User: The target is UPF0235 protein GX648_06580, from the TACK group.

Target sequence: MKINETKDGTTISIFVKPNSPKFKIEYDHEDIIVHSTEEPVKGKVNKEIIKEVGKLLGSKVEIISGLTSKQKVLLIINADKTDVEHTLKRAV

Starting nanobody, numbered sequentially along the chain: QVQLQESGGGLVQPGGSLRLSCAASGDISSIANMGWYRQSPGKQRELVATILISGKADHVYSVKGRFTISRENAKNAWYLQMNSLKPEDTGVYYCHAITESFTESWGQGTQVTVSS

The predicted pose of the binder on its target:
Amino acid sequence: MKINETKDGTTISIFVKPNSPKFKIEYDHEDIIVHSTEEPVKGKVNKEIIKEVGKLLGSKVEIISGLTSKQKVLLIINADKTDVEHTLKRAV
Amino acid sequence: QVQLQESGGGLVQPGGSLRLSCAASGDISSIANMGWYRQSPGKQRELVATILISGKADHVYSVKGRFTISRENAKNAWYLQMNSLKPEDTGVYYCHAITESFTESWGQGTQVTVSS
């Protein structure tokens, strides 16, 4: 499952594509793909993901796995799985 | 495009209340999250509260218990009820929306001044 409920909120498993012309989220055969506009240097991609996903979901976001990897797990702090799924499905 | 218009700002004494309103028009069906930000002179714009299209609201710690964000879907509007106002709440308040495609829209801002 790419979106999972935990005691601290909701986790989202994503694959990151950097250097994109615009920030967006899309699905590719059940995968959640996050396109970042930043270069993959000095944590710029991570900062953009935290900021933009946080704005979209109205919640604090942490990267809990994959800080240096294209495959990442985000924690959406104190967010209900249902709210996250509802918002993300509309974004794609 | 989404267009946003704030109203309800003004001058109020410490401990007083104000209710801010934000009306949305344009391509509003794509809005995913709505909110209020504020900016004090010489500082960066900061988040105050958000409300998801699902109805889930969240408030920053400094205003929790004093401010309440809400929305009225029939009017395409959201509100910020501000109670127990303090001088540090002084600033320009901006309503904000972000769409499913990550496009942000901002209002022009409404001044809130909390002073004796």

Advisor: All structures and binding effects discussed here come from computer prediction, not from experiment.

User: The first candidate puts valine in place of the nanobody's Thr50 and aspartate in place of Glu100. Thr50, in CDR2, rests on target Gly58; Glu100, in CDR3, contacts target Ala91 and forms a salt bridge with Arg90. What happens?

Advisor: The pair is expected to reduce affinity greatly, so the starting design remains the reference. No reliable complex emerges. Aspartate's shorter reach or the loss of threonine's hydroxyl could be responsible.

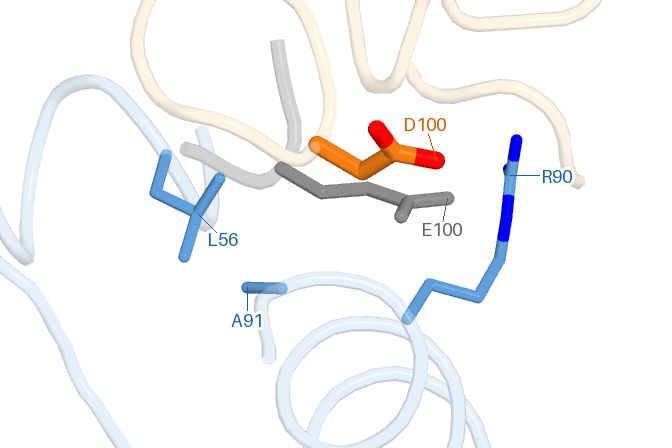
Aspartate in place of Glu100 near target Leu56, Arg90 and Ala91, with the old side chain gray, the new one orange and the target blue. Each close-up shows one of several predicted models, with close polar atoms joined by dashes; the description keeps to bonds found in a majority of the models.

User: What about alanine in place of Phe102? This CDR3 ring nestles among target Phe23, Lys24, Ile25, Glu52 and Leu56.

Advisor: A large drop in affinity is expected, and the nanobody's placement becomes uncertain. A methyl group probably leaves most of this partly hydrophobic site unfilled.

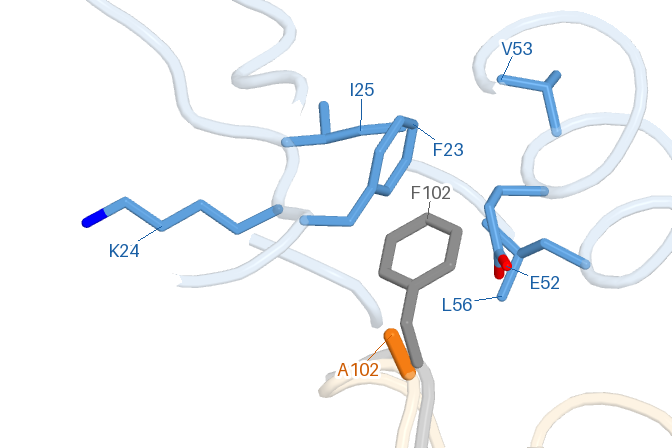
Alanine in place of Phe102, overlaid on the reference pose near target Phe23, Ile25 and Leu56.

User: And tyrosine in place of Ile98, which lies in CDR3 against target Lys55 and Leu56?

Advisor: That is expected to reduce affinity. Without a dependable binding geometry, I can only infer that the long, polar-tipped ring fits this helix surface less well than compact isoleucine.

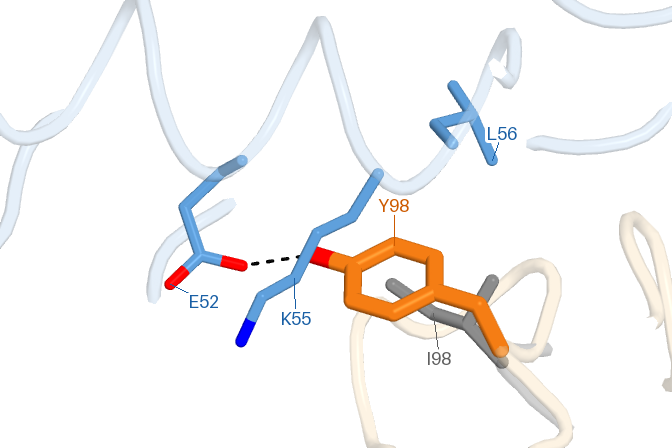
Tyrosine in place of Ile98, near target Glu52, Lys55 and Leu56.

User: Next is arginine in place of Ser54, a CDR2 residue hydrogen-bonded to target Asp83.

Advisor: It is expected to enhance affinity and becomes the reference. Arg54 only grazes target His86, and the nanobody's Ile53 loses contact with target Arg90, so the contacts don't explain the gain. A positive charge near the acidic Asp83 may help.

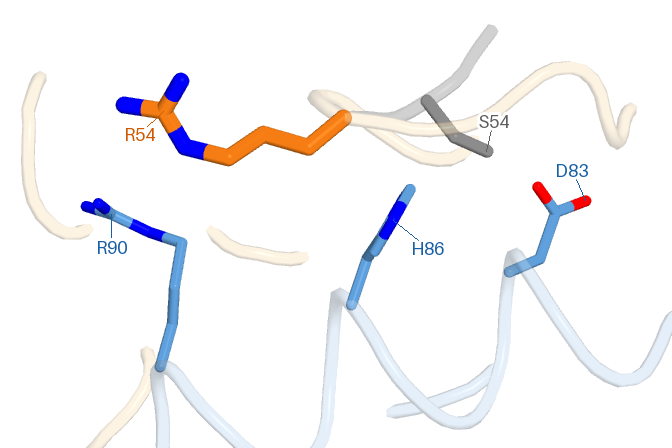
Arginine in place of Ser54, near target Asp83, His86 and Arg90.

User: In CDR2 again, how about glutamate in place of Ile53 and arginine in place of Lys56? Ile53 now has no consistent partner, while Lys56 makes a backbone hydrogen bond to target Asp83.

Advisor: Predicted affinity is essentially unchanged, so the reference stays. Glu53 hydrogen-bonds to target His86 and forms a salt bridge with Arg90. Arg56 rests on target Asp83 and hydrogen-bonds to Ser59 and the Asn78 backbone. The nanobody's Arg54 also pairs with target Asp83, and its Ala32 meets target Leu56. The cost of stripping water from polar groups may offset these additions.

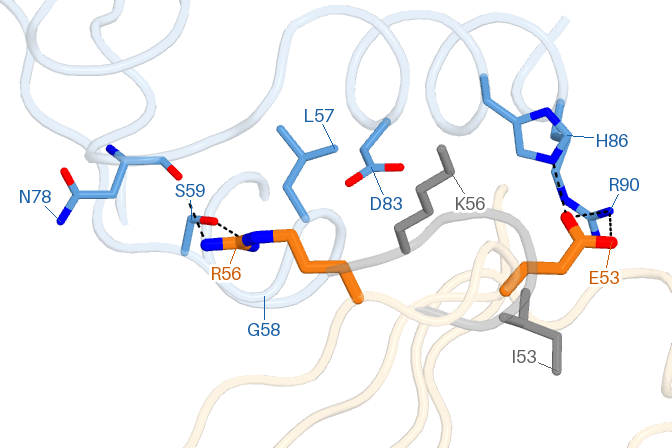
Glutamate in place of Ile53 and arginine in place of Lys56, near target Ser59, Asn78, Asp83, His86 and Arg90.

User: Consider aspartate in place of Gly55 and phenylalanine in place of His59, both in CDR2. Gly55 brushes target Asp83, and His59 has no regular contact.

Advisor: Together they are expected to reduce affinity sharply, with no trustworthy complex. The new aspartate might repel target Asp83 or strain a loop that needs glycine's flexibility, though the phenylalanine could also contribute.

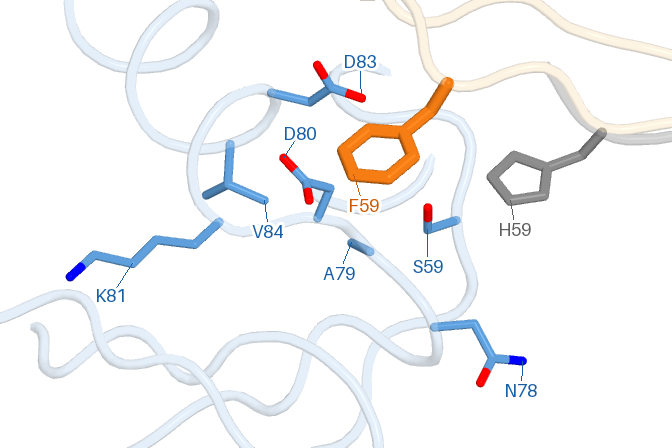
Phenylalanine in place of His59, overlaid on the reference pose near target Asn78, Asp80 and Asp83.

User: What does methionine in place of Glu104 do? This CDR3 glutamate forms a salt bridge with target Lys55 but also sits near the like-charged Glu52.

Advisor: Expected affinity falls steeply, and the binding arrangement is unresolved. The attraction to Lys55, which neutral methionine cannot reproduce, apparently outweighs any repulsion from Glu52.

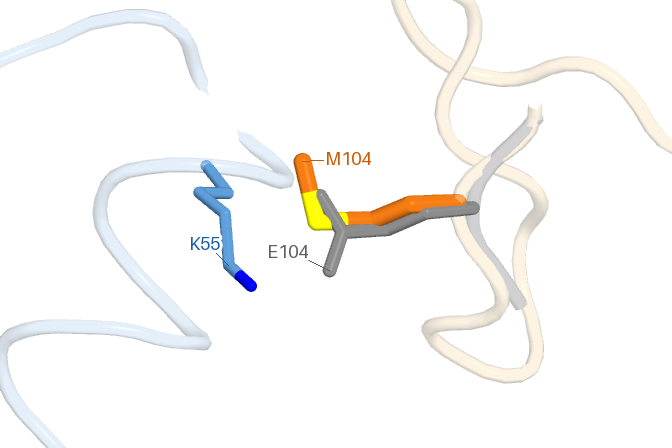
Methionine in place of Glu104, overlaid on the reference pose beside target Lys55.

User: In CDR1, take alanine in place of Ser29 and lysine in place of Ala32. Ser29 has a backbone hydrogen bond to target Arg90; Ala32 lightly touches target Leu56 and Thr87.

Advisor: This candidate is expected to reduce affinity substantially and finds no convincing position on the target. A long, charged lysine may be hard to accommodate beside Leu56, but its effect can't be separated from losing the serine.

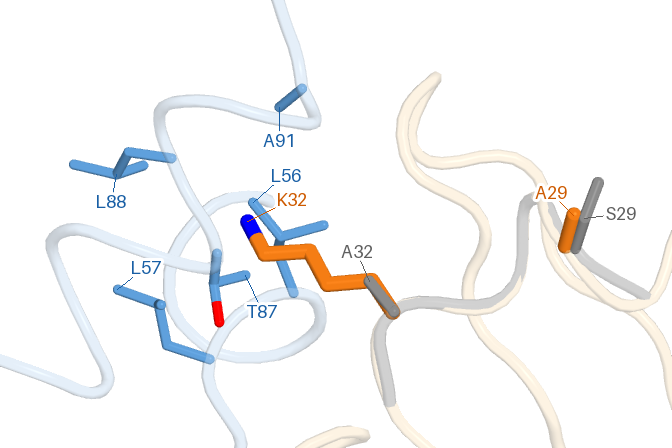
Lysine in place of Ala32 and alanine in place of Ser29, overlaid on the reference pose near target Leu56 and Thr87.

User: Suppose alanine in place of Ser29 comes with glycine in place of Asn33. That CDR1 asparagine contacts target Leu56 and hydrogen-bonds to the Lys55 backbone.

Advisor: A major loss of affinity is expected, again without a credible complex. Glycine has no side chain to bond to the target's backbone and may loosen the loop. Alanine at 29 appears in both of these candidates, so it remains a suspect too.

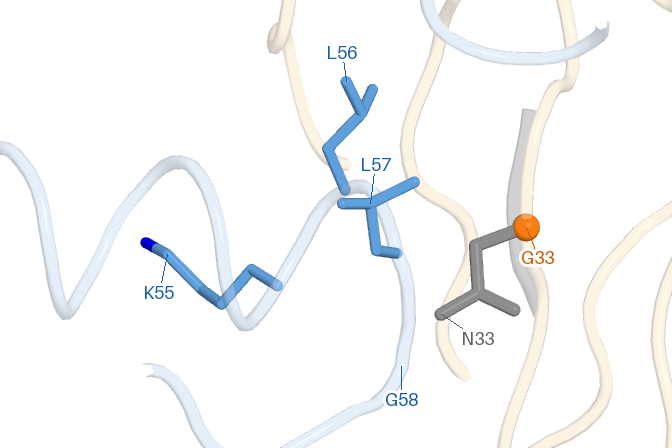
Glycine in place of Asn33, overlaid on the reference pose near target Lys55 and Leu56.

User: How about leucine in place of Ala32 and tryptophan in place of Thr99 in CDR3? Both existing residues skim target Leu56, and Ala32 also skims Thr87.

Advisor: The combination is expected to reduce affinity severely, and the docking is unreliable. Either larger side chain could crowd the interface; light contact need not mean spare room.

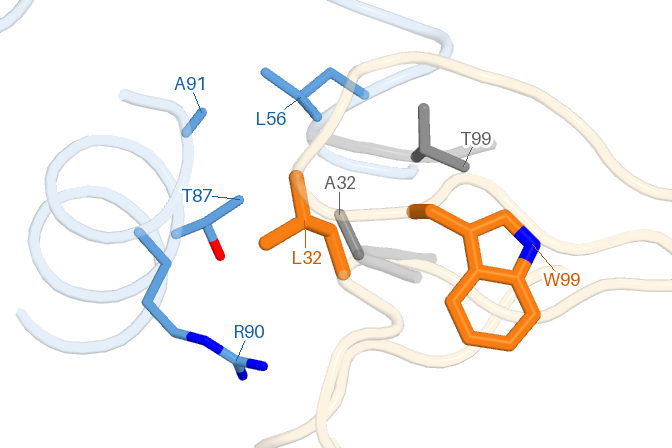
Leucine in place of Ala32 and tryptophan in place of Thr99, near target Leu56, Thr87, Arg90 and Ala91.

User: Now glutamine in place of Lys56 and histidine in place of Glu100. Lys56 has its backbone hydrogen bond to target Asp83, and Glu100 contacts target Ala91 and pairs with Arg90.

Advisor: These are expected to enhance affinity, and both enter the reference. Gln56 preserves the backbone bond. His100 gives up the salt bridge but lies against target Thr87, Arg90 and Ala91. Its ring may cover this helix better, although the glutamine could share the credit.

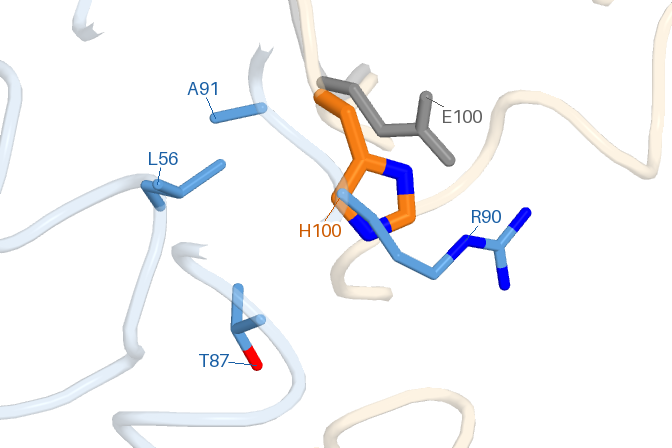
Histidine in place of Glu100, near target Thr87, Arg90 and Ala91.

User: What follows from glycine in place of Ser29 and isoleucine in place of Phe102? The serine has its backbone bond to target Arg90, and the ring occupies the site around target Phe23.

Advisor: Affinity is expected to decline sharply. Gly29 holds no lasting contact, Ile102 keeps only target Phe23 and Leu56, and the nanobody's His100 leaves target Ala91. A more flexible CDR1 and a less filled site could both matter.

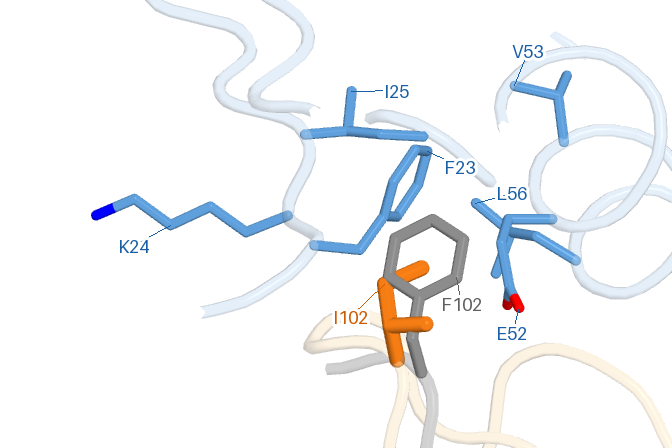
Isoleucine in place of Phe102, near target Phe23, Lys24, Ile25, Glu52 and Leu56.

User: And phenylalanine in place of Ser101, a CDR3 residue that only grazes target Phe23?

Advisor: The substitution is expected to reduce affinity. Phe101 makes the same marginal contact, so the ring seems to add bulk without finding a partner. The contacts don't otherwise explain the loss.

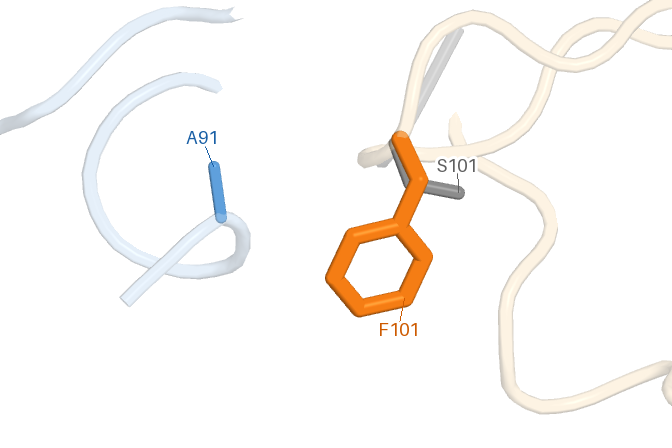
Phenylalanine in place of Ser101, near target Ala91.

User: Take glutamate in place of Ile53 and arginine in place of Gln56 on the current reference. Ile53 lacks a stable contact, and Gln56 has the backbone bond to target Asp83.

Advisor: Here the pair is expected to enhance affinity, giving a new reference. Glu53 hydrogen-bonds to target His86 and forms a salt bridge with Arg90. Arg56 lies on target Asp83 and bonds to the Asn78 backbone. The nanobody's His100 trades its contact with target Ala91 for a backbone-to-backbone hydrogen bond with Val92.

This candidate differs from the earlier Glu53 and Arg56 one only in having histidine at 100, which supports a benefit from that residue. Perhaps Glu53 gains more from target Arg90 once Glu100 no longer competes for it.

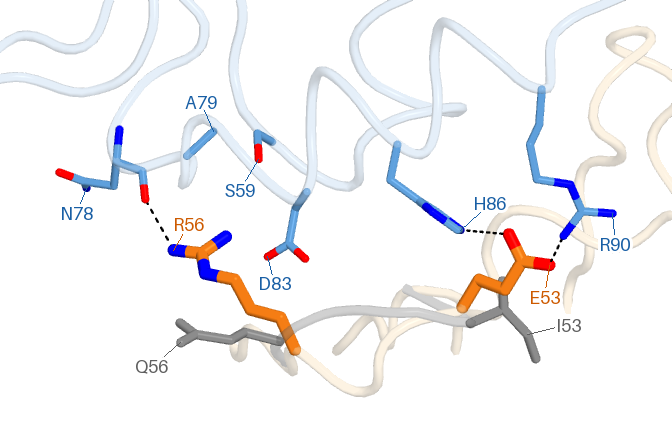
Glutamate in place of Ile53 and arginine in place of Gln56, near target Asn78, Asp83, His86 and Arg90.

User: What about isoleucine in place of Phe102 alone? The ring still touches target Phe23, Lys24, Ile25, Glu52 and Leu56.

Advisor: Lower affinity is expected. Ile102 retains target Phe23, Ile25 and Leu56 but misses Lys24 and Glu52. Elsewhere, the nanobody's Thr50 and Leu52 lose target Gly58 and Leu57, despite added contacts from its Asn33 and Glu53. Taken with the alanine result, this suggests the site needs a broad ring as well as hydrophobicity.

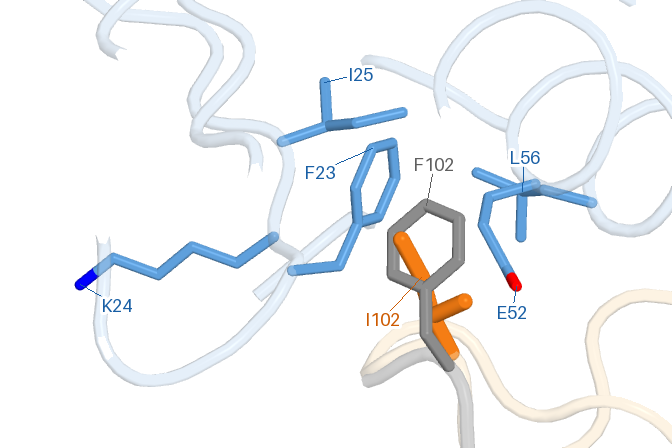
Isoleucine in place of Phe102, shown with target Phe23, Lys24, Ile25, Glu52 and Leu56.

User: How does valine in place of Thr99 fare? The threonine just brushes target Leu56.

Advisor: It is expected to reduce affinity greatly. Val99 touches Leu56 just as faintly, while the nanobody's His100 regains target Ala91 and loses its bond to Val92. Since the two side chains are similar in shape, threonine's hydroxyl may help organize CDR3.

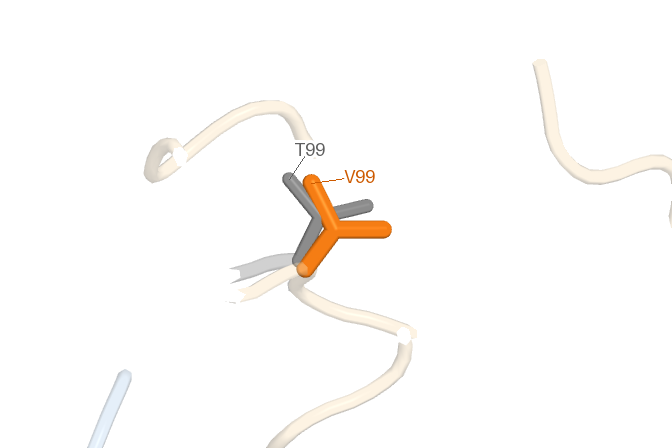
Valine in place of Thr99, with no target residue close enough to draw.

User: And threonine in place of Asn33, which hydrogen-bonds to the backbone of target Lys55?

Advisor: This is expected to enhance affinity and is carried forward. Thr33 bonds to the backbone of target Leu56 instead, while the nanobody's His100 loses contact with target Thr87. A short side chain with a hydroxyl may reach the exposed backbone at this helix end with less freedom to lose.

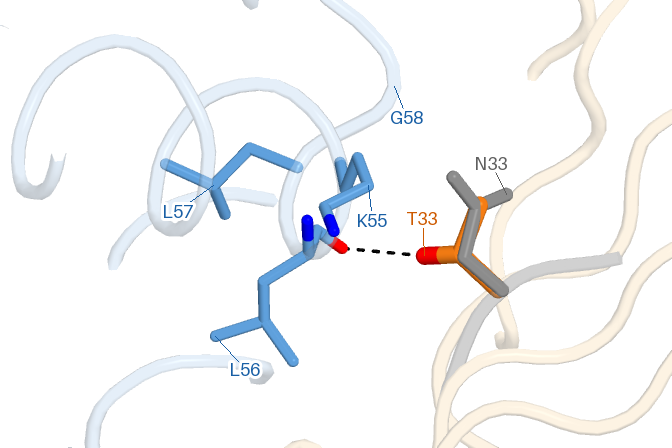
Threonine in place of Asn33, near target Lys55, Leu56, Leu57 and Gly58.

User: Which design is best overall, and what does this target want?

Advisor: The Thr33 candidate, which also carries Glu53, Arg54, Arg56 and His100. Its interface is confidently modelled, and its predicted affinity is far above that of the start.

Final sequence: QVQLQESGGGLVQPGGSLRLSCAASGDISSIATMGWYRQSPGKQRELVATILERGRADHVYSVKGRFTISRENAKNAWYLQMNSLKPEDTGVYYCHAITHSFTESWGQGTQVTVSS

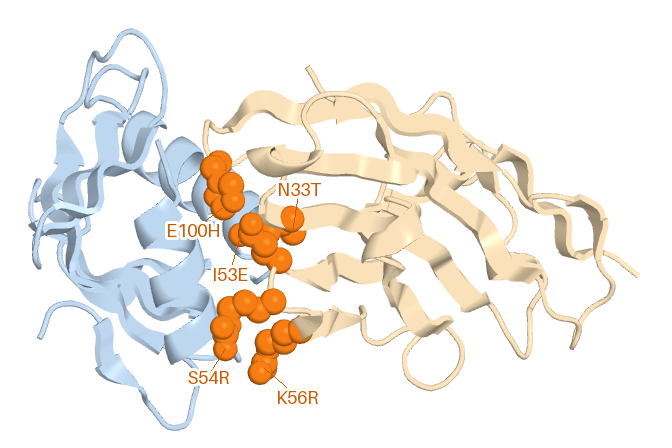
The final complex, with the target pale blue, the nanobody pale orange and the substituted side chains as orange spheres.

The predictions favor a CDR3 with aromatic Phe102 against target Phe23, Ile25 and Leu56, compact Ile98 beside target Lys55 and Leu56, and acidic Glu104 paired with Lys55. His100 suits the region around target Arg90 and Val92.

In CDR2, they favor complementary charges: Arg54 and Arg56 by target Asp83, and Glu53 by target His86 and Arg90, the Glu53 and Arg56 pair showing a gain in the presence of His100. Thr50 and Leu52 cover target Gly58 and Leu57. In CDR1, Thr33 offers a short hydrogen-bonding side chain to the backbone of target Leu56, and Ser29 keeps its backbone bond to target Arg90.

They disfavor shrinking the nanobody's Phe102, neutralizing Glu104, removing the hydroxyl of Thr99 and adding rings at 98 or 101. Bulk at 32 and an acid at 55 also look risky, though those appear only in paired substitutions.